# Designing a minibinder for prefoldin subunit 5

The target is prefoldin subunit 5: MAVSLGQLPLQQLEALRTQLEQELDFLSTSVQQLKVAQTKFVESKECLSKLNKDNAGKELLVPLTSSMYVPGHLNDVEHVMVDIGTGYYVEKTVEEAKEFFQRKIDFLTKQIEKIQPVLQEKFALKQAVTETFNARIQQQLQAMQQQQPSTSKA

The starting minibinder is: SSKLVEVVKEIIAAYKRGEITEVELAESVKQALLEYKEEEREDREKFKRVVKEIVKLLKEVLNPEDLLFLIAEIIAEDEDIRQVFIELYKESQ

Predicted structure:
């Protein structure tokens, strides 16, 4: 059953607009969070490029707590421990870790691509609902002004 | 106590055993939700409570990024399920 926006009562138009606003807020926030996660994986992949023989033995500060660091040196620049999603760390070569992060980046891209069309559709619908609501309000205001009291004559 | 909750627990157990990936977990949970939605079309409040319990179970085993991946997969194609997640999200604020 198809229902034209122009046939909906004003209360239903307002409820639909509110629902669409909530959906758009949720979806856009979800896309933003996916992009933030993607950026973090890109940064992790870039950091792996700095683990090489040219940097072996260089001094760095190792955190013991958020407020305390000790000097240390990189001993193994060919292997890393990667959290694979459950707090369980697995040893990987640098190249294996780059591939792991690249797969995460690619999957995030696919998820963003799935949500973007839904965002575009809901935004267009919200605009149409808003325009219909505003047009109906203007029609009601004009109808009320045309109902002004008639001047009677004796 | 719900049959759907028991199904999701088995899917989570397979994930924990390394038998499926986070992508396969998301697809399996999505399909289970879709089937349950069709079986319980007339009791939306029961469906919403079951979804809330499932989200709790998933939060216990997934890091935030993988949970985000799963939710995005679930909500992308079904408007009714998407609306349930939006309501739960707003209630958690």
């Amino acid at each position: 059953m198809a229902v034209s926006l122009g046939q909906l009562p004003l209360q239903q138009l307002e409820a639909l607009r509110t629902q669409l606003e909530q959906e758009l807020d949720f979806l856009s926030t979800s896309v933003q969070q996916l992009k933030v996660a993607q950026t973090k994986f890109v940064e992790s992949k870039e950091c792996l490029s700095k683990l090489n023989k040219d940097n072996a033995g260089k001094e760095l500060l190792v955190p013991l707590t958020s407020s305390m660091y000790v000097p240390g040196h990189l001993n193994d620049v060919e292997h890393v421990m990667v959290d694979i999603g459950t707090g369980y760390y697995v040893e990987k070569t640098v190249e294996e870790a780059k591939e792991f992060f690249q797969r995460k980046i690619d999957f995030l891209t696919k998820q963003i691509e799935k949500i973007q069309p839904v965002l575009q559709e809901k935004f267009a619908l919200k605009q149409a609902v808003t325009e219909t609501f505003n047009a109906r309000i203007q029609q009601q205001l004009q109808a009320m002004q045309q109902q002004q009291p008639s001047t009677s004559k004796a | 106590s719900s049959k759907l909750v028991e199904v999701v627990k088995e899917i989570i157990a397979a994930y924990k055993r390394g038998e499926i990936t986070e992508v396969e977990l998301a697809e399996s949970v999505k399909q289970a939700l879709l089937e349950y939605k069709e079986e319980e079309r007339e009791d939306r409040e029961k469906f919403k409570r079951v979804v809330k319990e499932i989200v709790k179970l998933l939060k216990e085993v997934l890091n935030p990024e993988d949970l985000l991946f799963l939710i995005a997969e679930i909500i992308a194609e079904d408007e009714d399920i998407r609306q349930v997640f939006i309501e739960l999200y707003k209630e958690s604020q």

Every structure and outcome here is a prediction, and none rests on a binding measurement.

## The edge near the target's I84

What happens when the binder's K16, in helix 1, becomes arginine? The K16R mutant is expected to be a much stronger binder, and it becomes the working design. Neither lysine nor arginine holds a steady contact with the target. Elsewhere, the binder's E73 comes to rest against the target's F107, while its R82 loses a close contact with the target's E23. These distant shifts do not explain so large a gain.

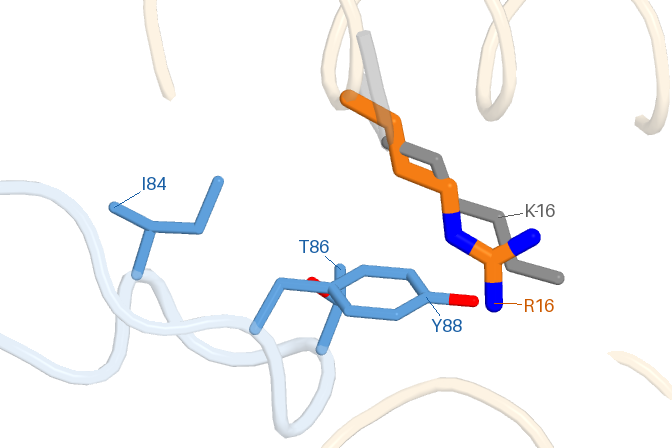
K16R is shown near the target's I84, T86 and Y88, with the old binder overlaid on the new pose, the old side chain in gray, the new one in orange and target residues in blue. Each close-up shows one of several predicted models, with close polar atoms joined by dashes; the text goes by what most predictions agree on, which may be fewer bonds.

Can the binder's E22, in helix 2, have its charge reversed? E22R is predicted to impair binding and is set aside. The glutamate lies against the target's F100 and K104 and forms a salt bridge with R103. Arginine makes a hydrogen bond to the backbone of the target's I84, but gives up the bridge and brings positive charge close to K104. The binder's V23 and A26 also lose touch with the target's F107. This basic patch probably prefers an acidic partner.

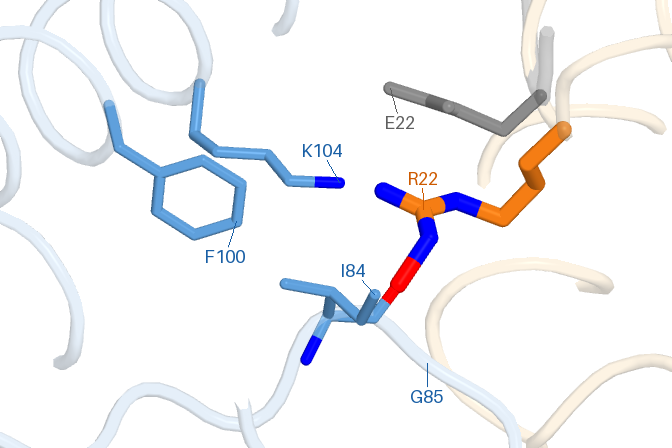
E22R is shown with the target's I84, G85, F100 and K104, the old binder overlaid on the new pose.

## Helix 4 and the middle of the interface

How does a polar side chain fare in place of the binder's L68? L68N is expected to be a far weaker binder. Leucine rests against the target's Q33, and asparagine keeps that contact while adding a hydrogen bond to it. A new hydrogen bond need not be a net gain, since polar groups must shed water to form one. The loss of nonpolar surface may matter more here.

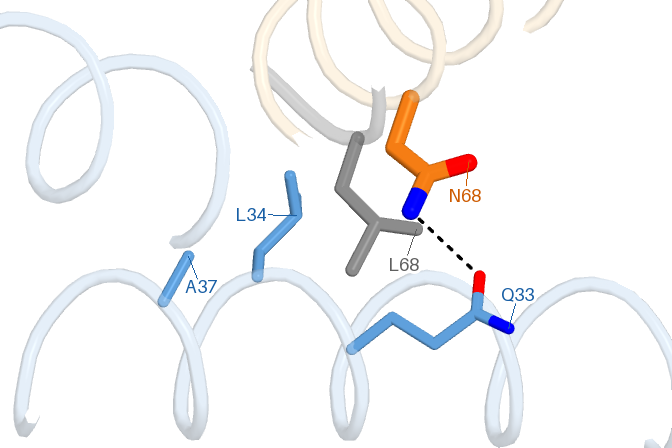
L68N is shown beside the target's Q33, L34 and A37.

What about arginine for the binder's E73, further along the same helix? The prediction is that E73R impairs binding. Glutamate touches the target's F107 and hydrogen-bonds to Q111, whereas arginine leans on Q111 and sits near the positive K114. The binder's A72 gains a backbone hydrogen bond to Q111, but its F69 loses contact with the target's L108, and its A76 with K114. Repulsion from the lysine plausibly unsettles this stretch.

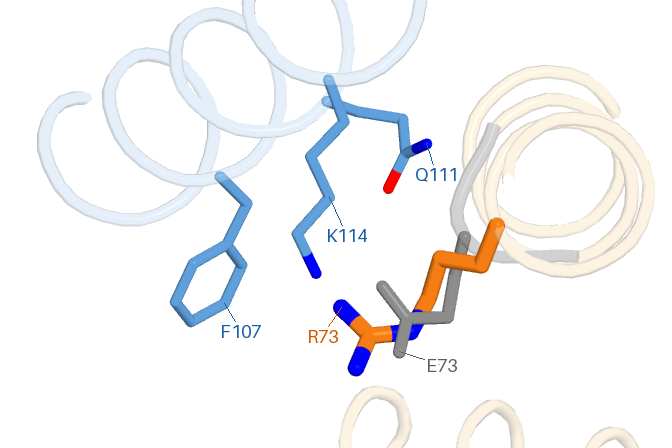
E73R is shown with the target's F107, Q111 and K114.

What follows from making Y15F, E65A, D66A and F69D together in the binder? This mutant is expected to be a much weaker binder, so the working design still carries only K16R. Without its hydroxyl, position 15 loses a hydrogen bond to the backbone of the target's I84. The alanines at 65 and 66 give up salt bridges to the target's K40 and K104, respectively.

Aspartate at 69 forms its own bridge to K104, but it puts a charge against the target's nonpolar F107 and L108, where phenylalanine had been. That is probably costly, although the loss cannot be assigned to any one substitution.

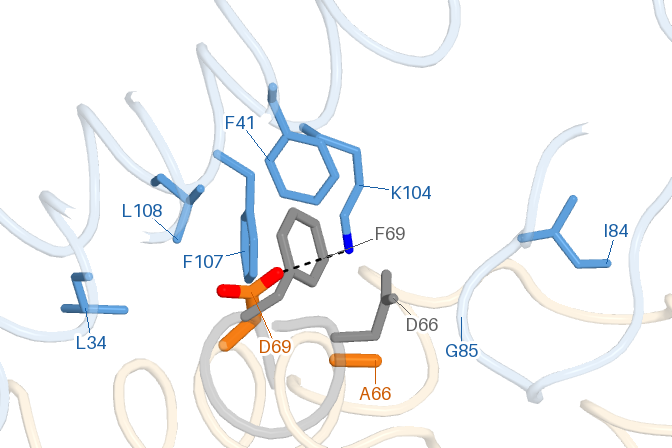
F69D and D66A are shown among the target's L34, F41, I84, G85, K104, F107 and L108.

## Helix 5 and the target's F26

Does it matter if the binder's I86 loses a methyl group? I86V is predicted to improve binding, and it joins K16R in the working design. Isoleucine lies against the target's E23 and F26, and valine keeps these contacts while also reaching Q22. The binder's Y89, a turn away, now touches the target's D25 and hydrogen-bonds to T29. The smaller side chain may let helix 5 settle more closely against the target.

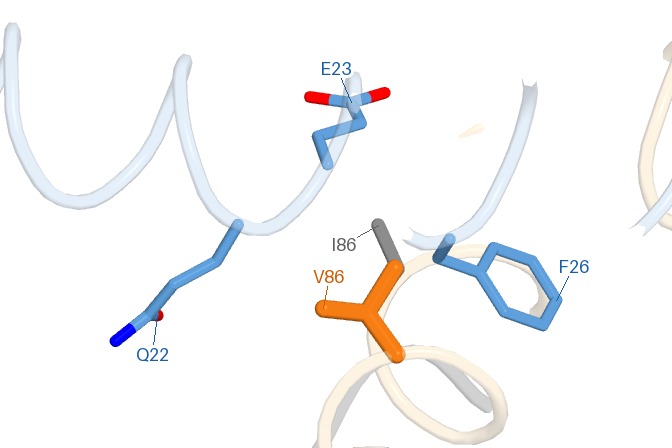
I86V is shown with the target's Q22, E23 and F26.

Can leucine stand in for the neighboring F85 of the binder? F85L is expected to be a weaker binder and is not kept. Both side chains meet the target's F26, so the contact partner alone does not explain the difference. A flat aromatic ring may fit against F26 better than a branched chain does. A new contact between the binder's T21 and the target's R103 does not make up for the change.

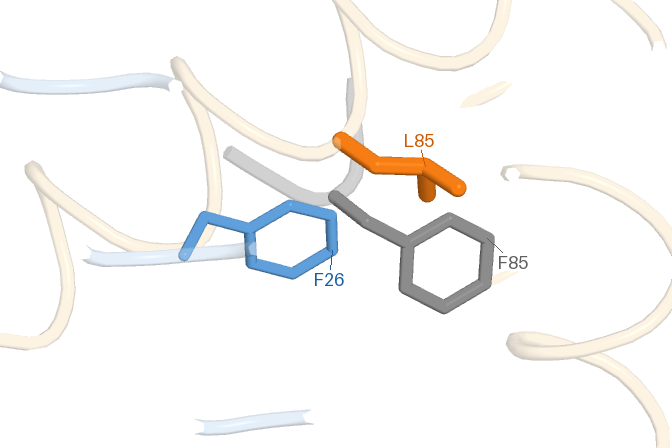
F85L is shown against the target's F26.

## Around the target's R103, K104 and F107

What does reversing the charge of the binder's E27, in helix 2, do? E27K is predicted to leave binding about the same, and the working design keeps its glutamate. That residue has no lasting target contact, while lysine reaches the target's F107. The binder's V23 also gains contact with the target's R103, but its E73 loses a salt bridge to K114. These changes may roughly cancel.

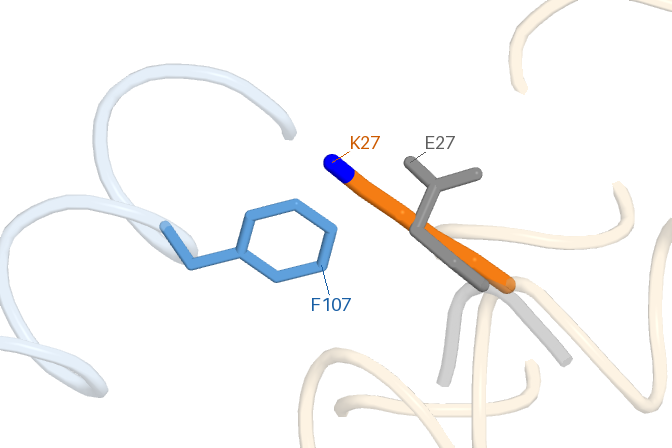
E27K is shown near the target's F107.

How does the binder respond to E22D, L62T, E65Q and I75M at once? The combination is predicted to impair binding severely and is dropped. The shorter aspartate at 22 bridges to the target's K104 instead of R103 and loses the glutamate's snug contacts along F100, R103 and K104. In the loop before helix 4, threonine at 62 loses the leucine's faint contact with the target's G85 and T86, and glutamine at 65 keeps A37 but not F41. Methionine at 75 meets the target's F26, as isoleucine does.

The binder's A72 also parts from the target's Q111, and its Y89 no longer hydrogen-bonds to T29. Several modest losses may add up, but no substitution is tested alone.

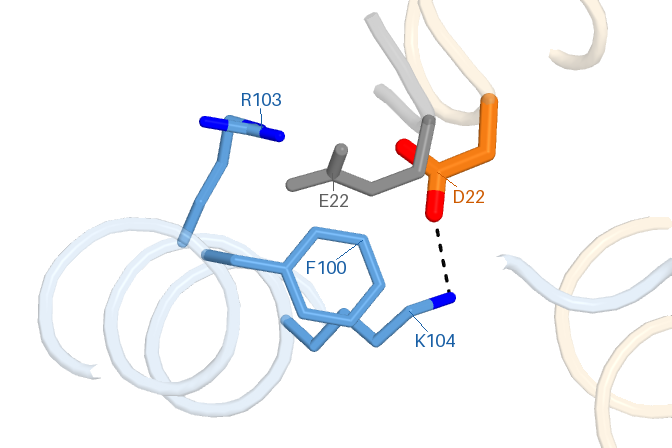
E22D is shown with the target's F100, R103 and K104.

## Between the target's helices

Is there room for phenylalanine at the binder's A72, in helix 4? A72F is expected to be a weaker binder. Alanine sits between the target's L34 and Q111, and the ring extends from there to S30, V31 and I115. Meanwhile, the binder's L68 loses contact with the target's Q33. The added bulk may prop the two proteins apart even as it touches more of the target.

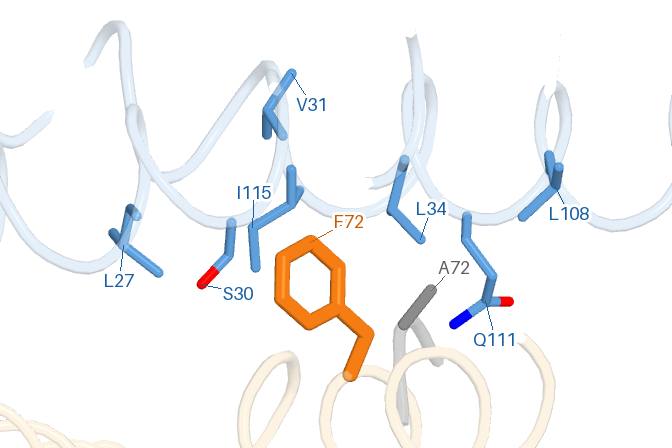
A72F is shown among the target's L27, S30, V31, L34, L108, Q111 and I115.

And leucine at the same position? A72L is predicted to impair binding heavily, so alanine stays. Leucine adds contacts with the target's S30 and I115, and the binder's Q83 reaches the target's Q19, but its Y89 loses both D25 and T29. Together, these mutants suggest that a small residue at 72 lets the rest of the interface close. Size is not the whole story, since leucine fares worse than the larger phenylalanine.

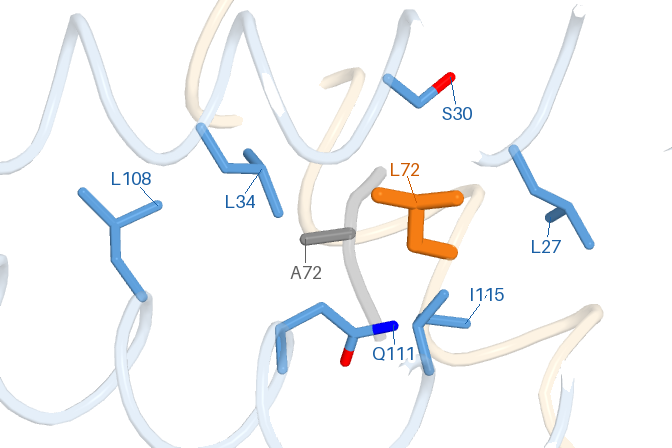
A72L is shown among the target's L27, S30, L34, L108, Q111 and I115.

## The face of helix 5

What if the binder's Q83 becomes tyrosine? Q83Y is expected to be a weaker binder than the working design. Glutamine hydrogen-bonds to the target's E23, whereas tyrosine lies against Q19 and makes no such bond. At this polar site, an amide that can pair with the carboxylate appears more useful than a ring.

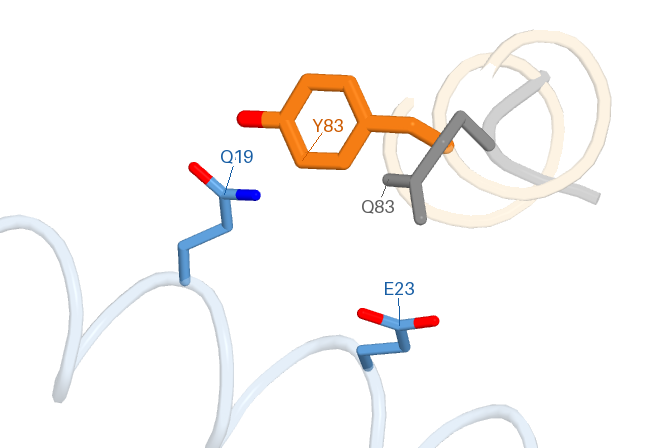
Q83Y is shown with the target's Q19 and E23.

How does tyrosine do in place of the binder's F85? F85Y is predicted to impair binding and is also left behind. The ring still meets the target's F26, and the added hydroxyl gains no hydrogen bond to the target. The contacts give no clear cause, but the results with leucine and tyrosine suggest that this position needs both an aromatic shape and a nonpolar tip.

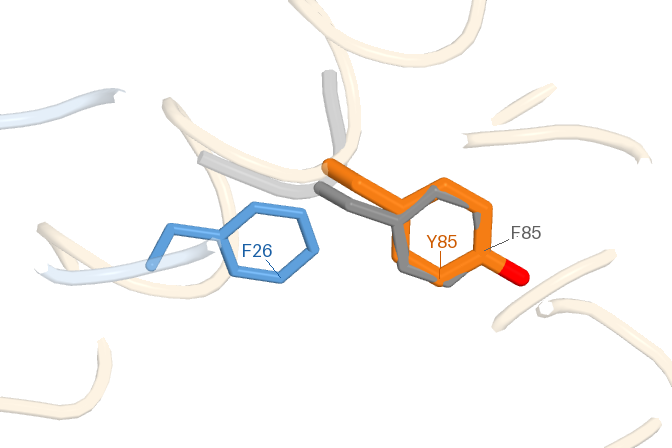
F85Y is shown against the target's F26.

## Nonpolar contacts of helices 2 and 4

What comes of combining V23I, L68P, F69M and L70V in the binder? This mutant is expected to be a stronger binder, and all four substitutions enter the working design. Isoleucine at 23 keeps the valine's contact with the target's F107 and extends to R103. Proline at 68 still touches the target's Q33 and, unlike asparagine, has a nonpolar side chain. It also lies near the start of helix 4, where proline is often tolerated.

Methionine at 69 no longer touches the target's K104, but stays against F107 and L108 and gains a backbone hydrogen bond to Q111. Position 70 has no steady target contact before or after. The binder's E77 now reaches the target's K114, and its R82 gains contact with V118 while losing a salt bridge to E23. The predicted gain belongs to the set, as none of these substitutions is isolated.

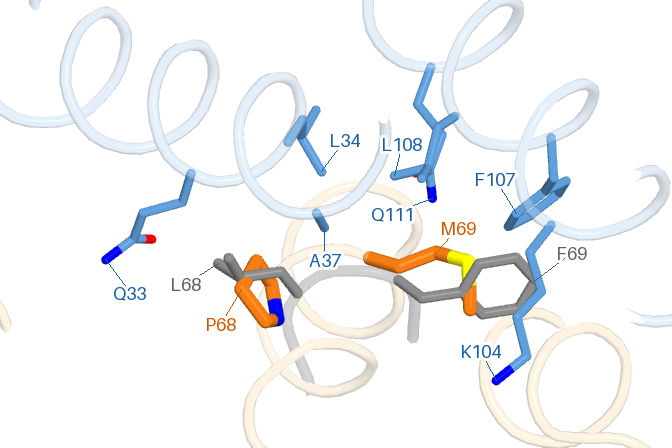
F69M and L68P are shown with the target's Q33, L34, A37, K104, F107, L108 and Q111.

## Polar contacts of the loop and helix 5

What happens with N63D, E79R, Q83N and Y89L together in the binder? The mutant is expected to be a far weaker binder and is not kept. It cannot be placed reliably on the target, so only the old contacts can be described. N63 hydrogen-bonds to the target's D83, and E79 forms a salt bridge with K122, though it also lies near the acidic E23. Q83 hydrogen-bonds to the target's Q19 and E23, and Y89 to D25 and T29.

In the old pose, aspartate at 63 and arginine at 79 would each face a like charge, asparagine at 83 might fall short, and leucine at 89 could not form side-chain hydrogen bonds. Any of these could contribute.

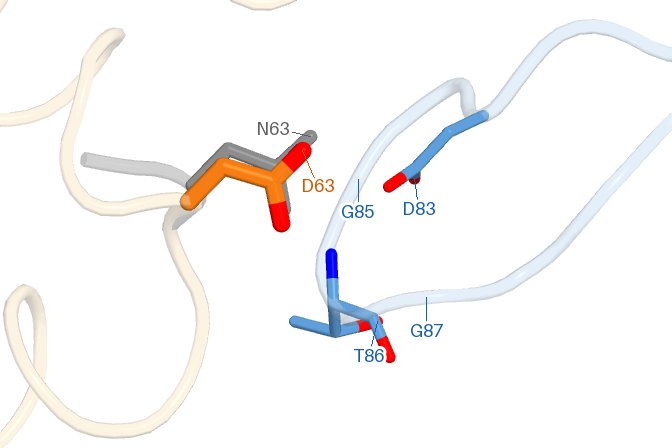
N63D is shown with the target's D83, G85, T86 and G87, the mutant overlaid on the earlier design's pose.

## What the target asks of a binder

The best design overall carries K16R, V23I, L68P, F69M, L70V and I86V. Its interface is modelled with confidence, and it is expected to be a much stronger binder than the starting design.

Its sequence is: SSKLVEVVKEIIAAYRRGEITEIELAESVKQALLEYKEEEREDREKFKRVVKEIVKLLKEVLNPEDLPMVIAEIIAEDEDIRQVFVELYKESQ

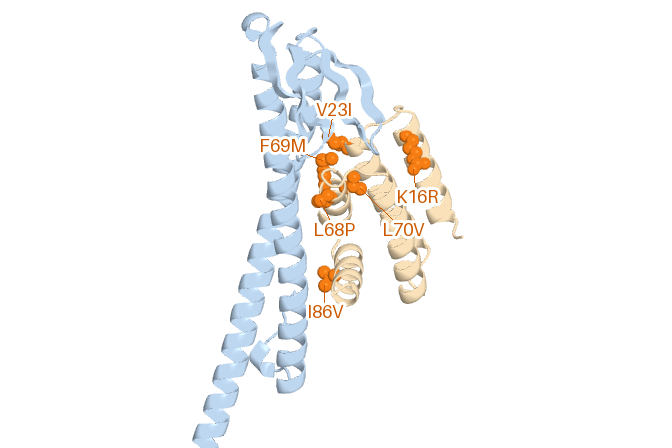
The final complex is shown with the target in pale blue, the binder in pale orange and the side chains that differ from the start as orange spheres.

The predictions favor nonpolar contacts in two main areas. Around the target's F26, the binder does best with phenylalanine at 85 and valine at 86, supported by I75 and Y89. The target's F107 is covered by the binder's I23 and M69, with M69 also meeting L108, although these choices are supported only as part of a combination. Nearby, position 68 appears to need a nonpolar residue against the target's Q33, and alanine is favored at 72, between L34 and Q111.

Around these areas, the predictions favor complementary polar groups: glutamate at binder position 22 for the target's R103 and K104, glutamate at 73 for K114, and glutamine at 83 for Q19 and E23. The binder's N63, D66, E79 and Y89 also make polar contacts that seem worth keeping, though they are changed only in groups. Arginine is strongly favored at 16, for reasons the contacts do not reveal.

The predictions argue against positive charge at binder positions 22 and 73, asparagine at 68, bulk at 72, tyrosine at 83, leucine or tyrosine at 85 and, less certainly, a charge at 69.